# Shaping an antibody Fv against a carrier domain

Our target is a bacterial carrier domain-containing protein.

Target sequence: MNKKKFLNEIEEIIEVDAETLSGDELLEDLEDWDSLAVMGFIAMVDRQFSMTLDAEKIGQCKSVNDLCGLLGDKVSK

Starting antibody: VH: EVQLQESGAELVRPGTSVKMSCKAAGYTFTDKAIGWVKQRPGHGLEWIGDIDPEDGEINYNEKFKGKATLTADTSSSTAYMQLSSLTSEDSALYYCARQKSSYIDAFDYWGQGTLVTVSA VL: DIVMTQSPASLSASVGETVTITCRASENIIKYLTWYQQKQGKSPQLLVYNAKNLEEGVPSRFSGSGSGTQFSLKINSLQPEDFGSYYCQHDVDDPLTFGTGTKLEIK

Structure prediction before any mutation:
């Protein structure tokens, strides 16, 4: 999946406008990145990639790019 | 109304280069990427690449690297494609097309096509 | 590269019939499938993006469906202006690739 499409999936979870995220954002600075958003992210990754992420790994991420990194080569660029 | 106006047909010799244009109207040119698509009978549609006029970012299909060069001129709202070292395989109809968004690479508006004929 | 295969390659149908065109991807493209119509001597026109989203101004007799590797375009109550070629395209990753095409002829 192209990175911009993956970023748009995250934008939909946290309900911000499309083309808002660049990947460099710190998760602590995203007001809407809460435990509900984390559950939504886990569900999205499971649905779209058939991958099971746990909340502990997600909690270790600092930036939006770190979230992309959890997917490895399944998110390109 | 969004319009993409392509340059006229080209009759050229093998080994030469050709540069075609795609003039955009009816929207802010820097808001949307411009893609280029090749169409030949029996070969369908092939994506060549795209250019984002805002930052100059270019993505090429690996098959067209070294063949096609994409540029854009924001002052004239015009995208360009140059084809180099022309052969008979380059004889085709070439479209420019506008990308719907940065995360939807569907093409919502297309030019009328530039016909390139490479003849000895 | 992801190979997009369309079926049938051609079909003929009468005005008022309902037809379905299919597109198969060689890899999972999730929802990132686009349909175009190309009338004879004209540029392609966007019909559907993200598998099922109808582009503005496209008649509601067109509908897209599917996910993963199998997708369909359905045309209800075929009209004379619907003849031409139909192409699918994926945009999940680069390179973008187009389907083999389906030619629809009206009897």
């Amino acid at each position: 999946m192209n990175k911009k499409k993956f970023l748009n999936e995250i934008e939909e979870i946290i309900e911000v406008d499309a083309e808002t995220l660049s990947g460099d954002e710190l998760l602590e600075d995203l007001e809407d990145w809460d435990s509900l958003a984390v559950m939504g992210f886990i569900a999205m990754v499971d649905r779209q990639f058939s991958m099971t992420l746990d909340a502990e790994k997600i909690g270790q991420c600092k930036s939006v790019n770190d979230l992309c990194g959890l997917l490895g080569d399944k998110v390109s660029k | 109304e969004v319009q993409l106006q392509e340059s006229g047909a080209e009759l050229v010799r093998p080994g030469t280069s050709v540069k075609m244009s795609c003039k955009a109207a009816g929207y802010t040119f820097t808001d949307k990427a411009i893609g280029w698509v090749k169409q030949r009978p029996g070969h369908g549609l092939e994506w060549i690449g795209d250019i984002d006029p805002e930052d100059g970012e270019i993505n090429y299909n690996e098959k067209f690297k070294g063949k096609a060069t994409l540029t854009a001129d924001t002052s004239s709202s015009t995208a360009y494609m140059q084809l180099s070292s022309l052969t008979s395989e380059d004889s085709a109809l070439y479209y420019c097309a506008r990308q719907k968004s940065s995360y939807i690479d569907a093409f919502d508006y297309w030019g009328q096509g530039t016909l390139v004929t490479v003849s000895a | 590269d992801i190979v997009m295969t369309q079926s049938p390659a051609s079909l003929s149908a009468s005005v008022g019939e309902t037809v379905t065109i299919t597109c198969r991807a060689s890899e999972n493209i999730i929802k990132y499938l686009t349909w175009y119509q190309q009338k004879q001597g004209k540029s392609p026109q966007l019909l559907v993006y993200n598998a099922k989203n109808l582009e503005e101004g496209v008649p509601s007799r067109f509908s897209g469906s599917g996910s993963g590797t199998q997708f369909s375009l359905k045309i209800n109550s075929l009209q004379p202006e619907d003849f031409g070629s139909y192409y699918c395209q994926h945009d999940v990753d680069d390179p973008l690739t187009f389907g083999t095409g389906t030619k629809l002829e009206i009897k």

Every structure and outcome here is a computed prediction, and nothing comes from measurement.

## The aromatic side chains and their neighbours

We begin with L:Tyr32Leu/L:Asp94Ser. H: and L: mark the antibody's heavy and light chains, each numbered sequentially, and target residues have no prefix. L:Tyr32 lies against Met1 and Lys5 and hydrogen-bonds to Glu9, while L:Asp94 only grazes Asn2.

Predicted binding is much weaker, and no reliable pose emerges. Leucine has neither ring nor hydroxyl, a plausible cause, though we cannot separate the two mutations.

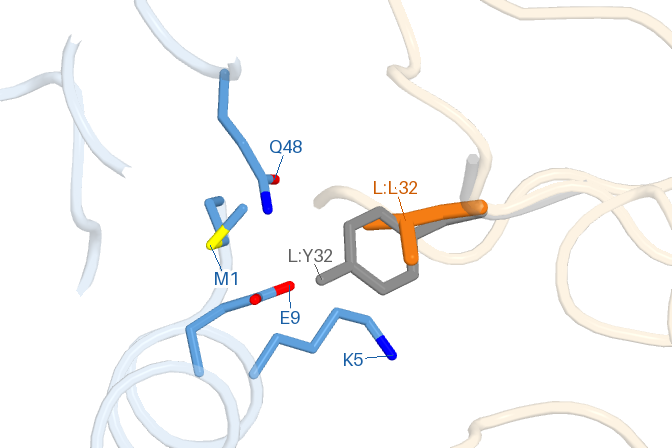
L:Tyr32Leu is overlaid on the earlier pose, with the old side chain gray, the new one orange, and target Met1, Lys5, Glu9 and Gln48 blue. The close-ups each come from a single predicted structure, whose polar contacts are dashed; a bond that most other predictions lack is treated as absent in the text.

Next, again from the start, comes H:Tyr103Trp/L:Asp93Glu. The tyrosine touches Lys4, Asn8, Ala18 and Glu19, and its backbone bonds to Lys5. The aspartate hydrogen-bonds to Ser76 and the backbone of Met1 and Asn2.

Predicted affinity decreases. Both replacements are larger and may fit poorly, but we have no trustworthy pose to check.

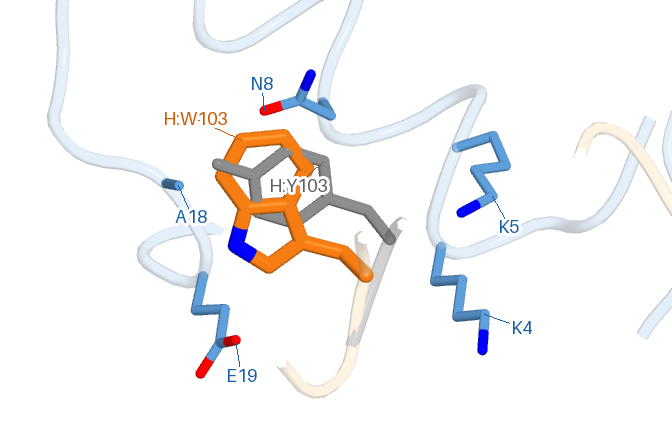
H:Tyr103Trp is shown with target Lys4, Lys5, Asn8, Ala18 and Glu19.

What about H:Ser102Glu/L:Val92Pro? The serine hydrogen-bonds to Glu19, and the valine pairs backbone to backbone with Asn2.

This mutant is predicted to bind far more weakly, and its placement is uncertain. Glutamate could repel Glu19, and proline lacks the amide hydrogen that the backbone pairing may need.

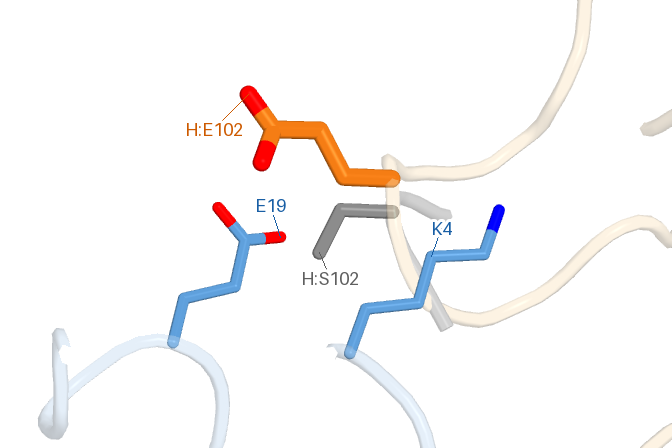
H:Ser102Glu appears beside target Lys4 and Glu19.

Now take H:Tyr103Arg/L:Val92Ile, which changes the ring lying on Asn8 and Glu19 and the valine paired with Asn2.

Predicted affinity increases, and this becomes our working design. Arginine keeps most of the tyrosine's contacts, adds Leu7, forms a salt bridge with Glu11 and bonds to the backbone of Leu21. Isoleucine preserves the Asn2 pairing and rests against Met1. Arginine's reach and charge probably suit this acidic patch, but either mutation could contribute.

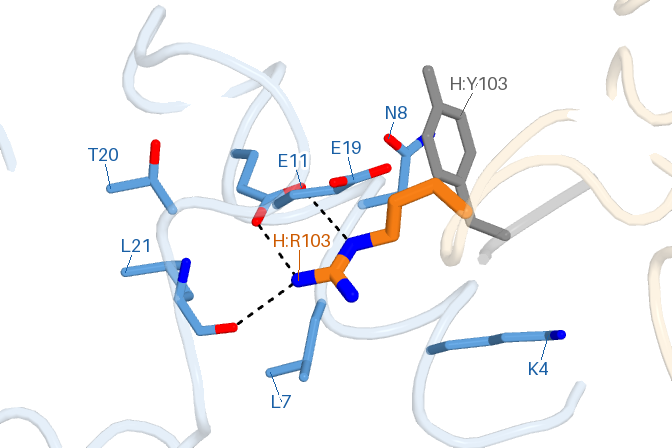
H:Tyr103Arg is shown among target Leu7, Asn8, Glu11, Glu19 and Leu21.

## Around target Lys5 and Glu9

On that background we try H:Arg103Ile/L:Asp91Ile. Each old residue makes a salt bridge, the arginine with Glu11 and the aspartate with Lys5.

We see a large decrease in predicted affinity, with no dependable pose. Isoleucine can make neither bridge, so hydrophobic groups probably leave these target charges without partners.

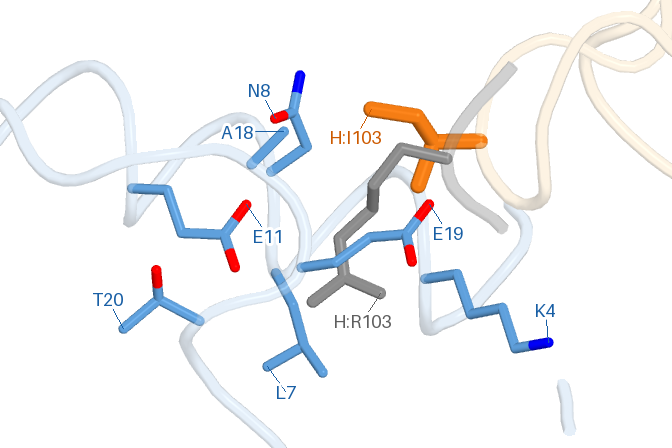
H:Arg103Ile appears with target Leu7, Asn8, Glu11 and Glu19.

Consider L:Tyr32Ala/L:Asp94Ser. In the working design, the tyrosine leans on Lys5 and Glu9 and hydrogen-bonds to Asn8 and Glu9. The aspartate just brushes Asn2 and Lys77.

Binding comes out much weaker in the prediction. The complex cannot be placed reliably, but the tyrosine had more contacts to lose and is the likelier cause.

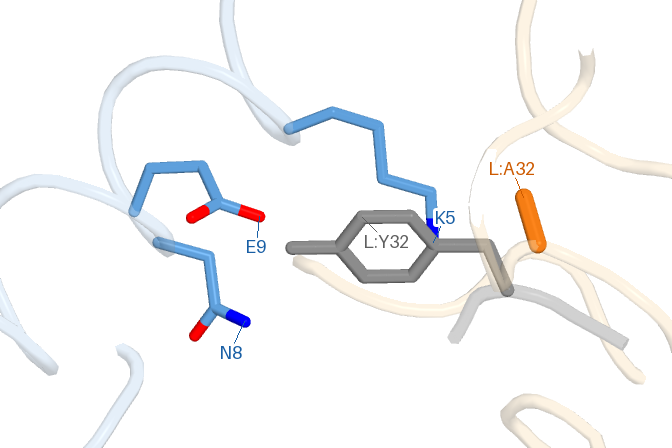
L:Tyr32Ala is drawn with target Lys5, Asn8 and Glu9.

With L:Tyr32Asp/L:Asp91Glu, we swap that same tyrosine for an acid and lengthen the side chain that bridges to Lys5.

Predicted affinity decreases sharply, again without a clear pose. Aspartate may repel Glu9, and the longer glutamate may misalign the bridge.

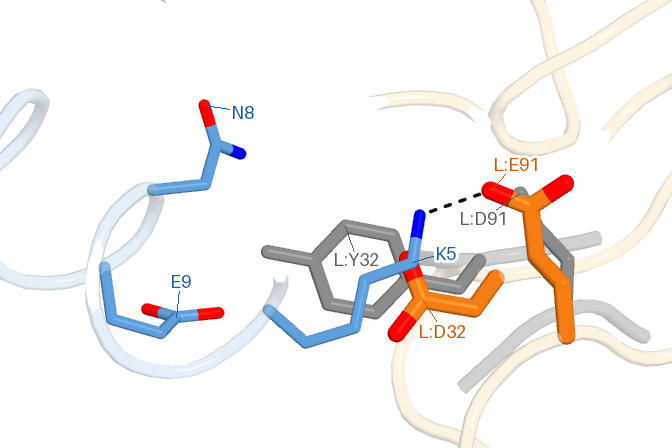
L:Tyr32Asp/L:Asp91Glu is shown near target Lys5, Asn8 and Glu9.

L:Tyr32Phe removes only the hydroxyl, the group that bonds to Asn8 and Glu9.

Predicted binding is weaker. The ring sits against Met1 and Lys5, but those hydrogen bonds are gone, as are the ones from L:Asn28 to Gln48. Because this mutation stands alone, we can infer that the hydroxyl itself matters, and we keep tyrosine.

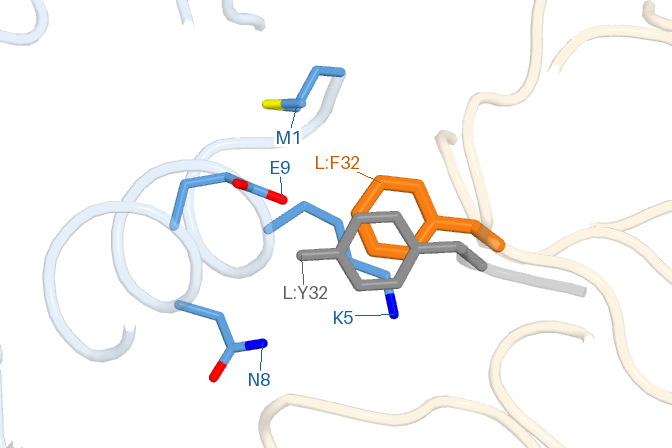
L:Tyr32Phe appears with target Met1, Lys5, Asn8 and Glu9.

## The light-chain rim

L:Asp94Arg reverses the charge of a residue that only skims Asn2 and Lys77.

Predicted affinity is essentially unchanged, so the aspartate stays. Arginine hardly reaches Lys77, which may explain the indifference. Elsewhere, H:Asp105 gains a salt bridge to Lys5 while H:Ser101 loses a hydrogen bond to Glu19.

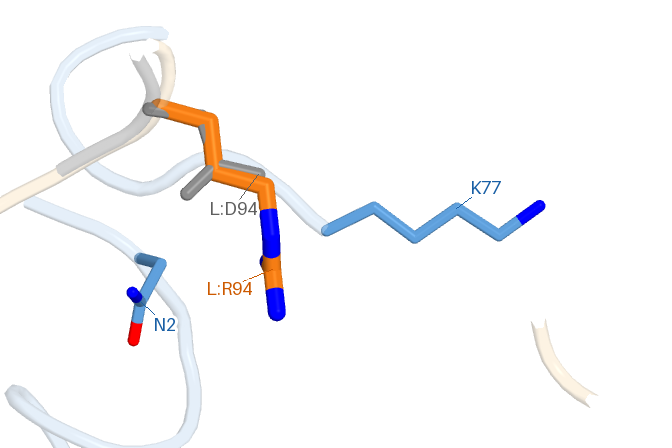
L:Asp94Arg is drawn beside target Asn2 and Lys77.

Over in CDR-L1, L:Ile30Gly removes a side chain resting on Glu9 and Gln48.

Predicted binding is stronger, and glycine joins the working design. It scarcely contacts Gln48, but L:Asn28 now bonds to the backbone of Arg47, and Lys5 gains a bridge from H:Asp105 and a backbone hydrogen bond from L:Asp91. A few other contacts lapse. Perhaps less bulk, or a freer backbone, lets the neighbours settle more favorably.

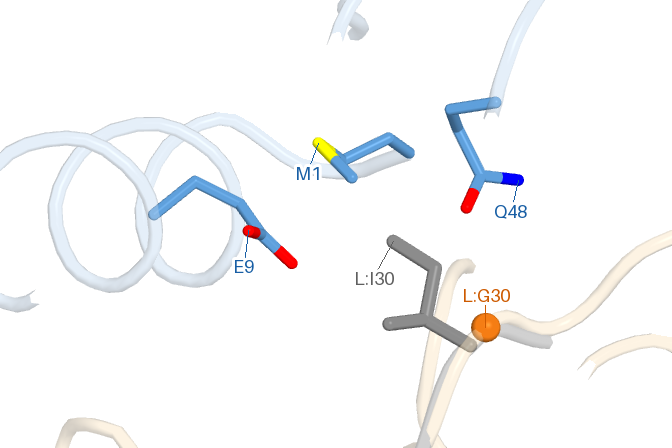
L:Ile30Gly is shown with target Met1, Glu9 and Gln48.

## CDR-H3 and the target's N-terminus

In H:Lys100Val/H:Arg103Tyr, the old lysine has no lasting target contact, while the old arginine engages Leu7, Asn8, Glu11, Glu19 and Leu21.

The result is a decrease in predicted affinity. Valine finds no steady partner, and tyrosine resumes its original contacts without Glu11 or Leu21. That points toward arginine's polar bonds, although an indirect effect of valine remains possible.

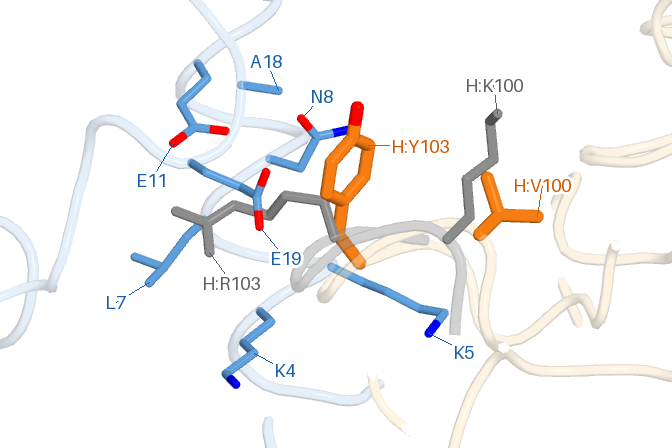
H:Lys100Val/H:Arg103Tyr appears with target Lys4, Asn8, Glu11 and Glu19.

Now we make H:Ser102Lys/L:Asp93Asn. The serine hydrogen-bonds to Glu19. The aspartate touches Met1 and Asn2 and bonds to Ser76 and the Met1 backbone.

Here predicted affinity increases, and we carry both mutations forward. Lysine lies along Glu19 and keeps the backbone bond, while asparagine retains only the packing against Met1. Next door, L:Asp94 gains a hydrogen bond to Asn2. A more positive antibody may suit this acidic target, but the lysine shows no salt bridge, and neither mutation can claim the gain alone.

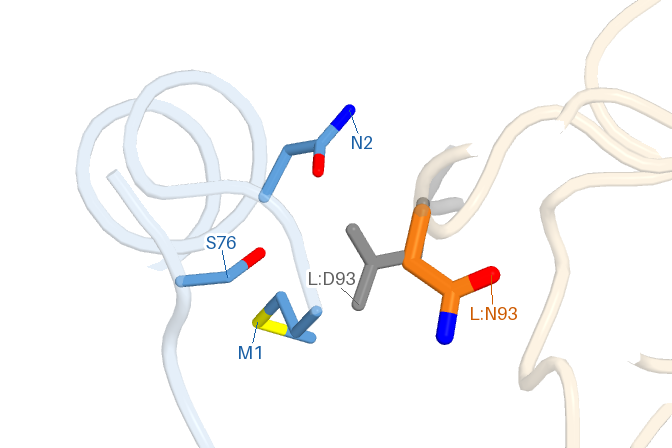
L:Asp93Asn is drawn with target Met1, Asn2 and Ser76.

## Facing target Gln48

L:Gly30Asp/L:Ile92Tyr replaces the glycine at the fringe of Gln48 and the isoleucine that contacts Met1 and Asn2.

Modelled binding is weaker. Tyrosine preserves the isoleucine's contacts. Aspartate bridges to Arg47 and bonds to Gln48, but it also comes close to the like charge of Glu9, and L:Asn28 loses bonds to Arg47 and Gln48. Those costs may outweigh the gains, though tyrosine's bulk could also play a part.

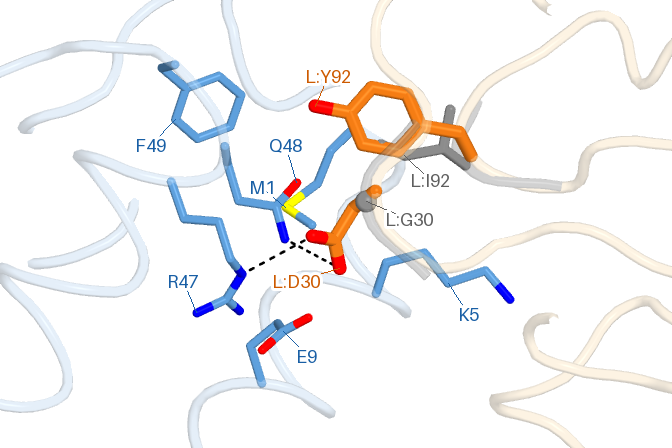
L:Gly30Asp/L:Ile92Tyr is shown with target Met1, Glu9, Arg47 and Gln48.

H:Ser101Ala/L:Gly30Gln changes two residues that make only glancing contact, with Glu19 and Gln48 respectively.

Predicted affinity decreases greatly. Alanine still just grazes Glu19, and glutamine touches and hydrogen-bonds to Gln48, but the bridge from H:Asp105 to Lys5 disappears. Bulk at light position 30 may again be disturbing the fit, though the contacts hardly explain so large a drop.

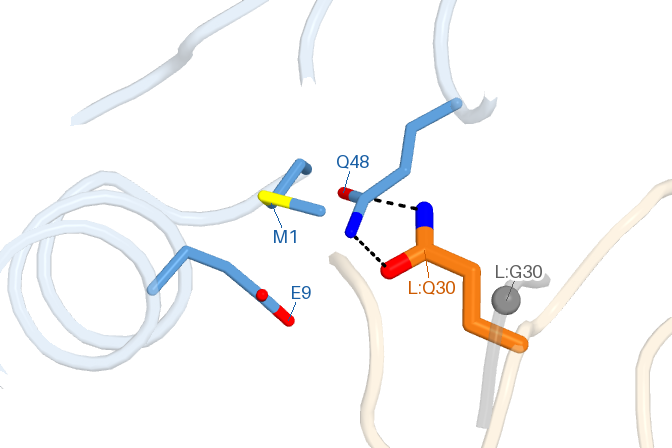
L:Gly30Gln appears beside target Met1, Glu9 and Gln48.

## Along CDR-H3

H:Ile104Val trims one carbon from a side chain that only just meets Lys5.

Predicted binding stays about the same, and we retain isoleucine. Valine makes the same faint contact, so the missing carbon probably contributes little.

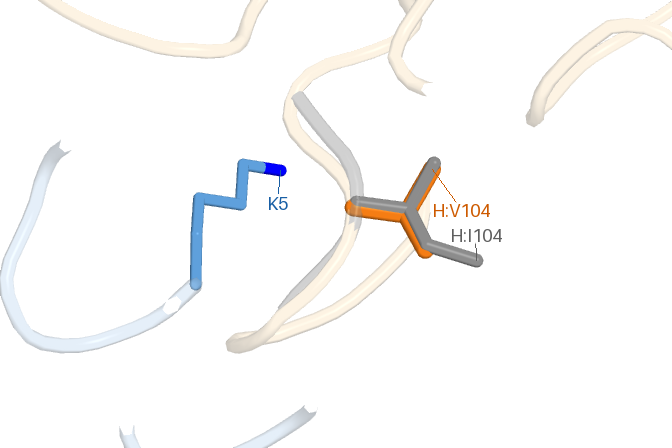
H:Ile104Val is drawn with target Lys5.

H:Arg103Tyr/L:Asp94Ala replaces the arginine bonded to Glu11 and Leu21 and the aspartate now bonded to Asn2.

Much weaker binding is predicted. Tyrosine returns to its old contacts without those bonds, and alanine has no steady partner. The Glu19 bond from H:Lys102 and a Lys4 bridge from H:Asp105 also go. Losses on both chains probably add up, and we keep the working design.

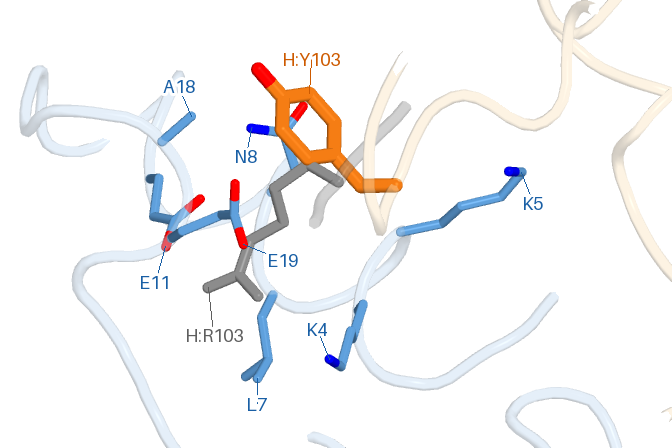
H:Arg103Tyr is shown among target Lys4, Asn8, Glu11 and Glu19.

## The whole interface

Our best design carries H:Ser102Lys/H:Tyr103Arg/L:Ile30Gly/L:Val92Ile/L:Asp93Asn. Its predicted binding is much stronger than at the start, and its interface is modelled with confidence.

Final sequence: VH: EVQLQESGAELVRPGTSVKMSCKAAGYTFTDKAIGWVKQRPGHGLEWIGDIDPEDGEINYNEKFKGKATLTADTSSSTAYMQLSSLTSEDSALYYCARQKSKRIDAFDYWGQGTLVTVSA VL: DIVMTQSPASLSASVGETVTITCRASENIGKYLTWYQQKQGKSPQLLVYNAKNLEEGVPSRFSGSGSGTQFSLKINSLQPEDFGSYYCQHDINDPLTFGTGTKLEIK

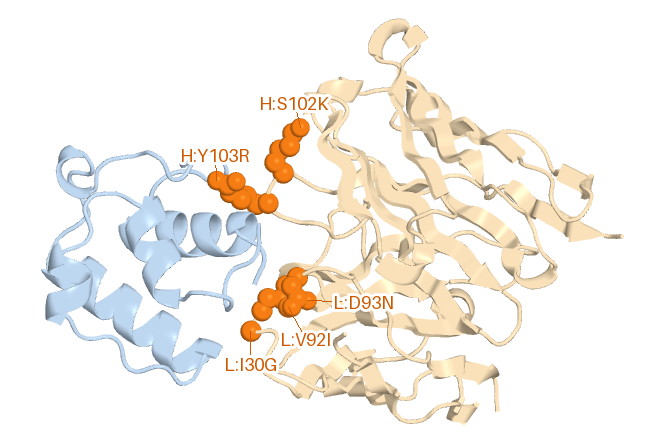
The final complex shows the target in pale blue, the antibody in pale orange and the mutated side chains as orange spheres.

So what does this target want? The predictions favor arginine at heavy position 103, reaching Glu11 and the Leu21 backbone, and tyrosine at light position 32, with its ring on Lys5 and its hydroxyl at Glu9. They favor glycine at light position 30. The preferred model also meets Lys5 with the acids L:Asp91 and H:Asp105, lays H:Lys102 along Glu19, covers Met1 with L:Ile92 and L:Asn93, and holds Asn2 through L:Asp94 and the L:Ile92 backbone, although none of these contributions is isolated.

The predictions argue against losing that arginine or the tyrosine's hydroxyl, and against bulk at light position 30, even when it adds contacts. More tentatively, since these come only in paired mutations, they disfavor an acid facing Glu19, proline at light position 92 and replacing L:Asp91.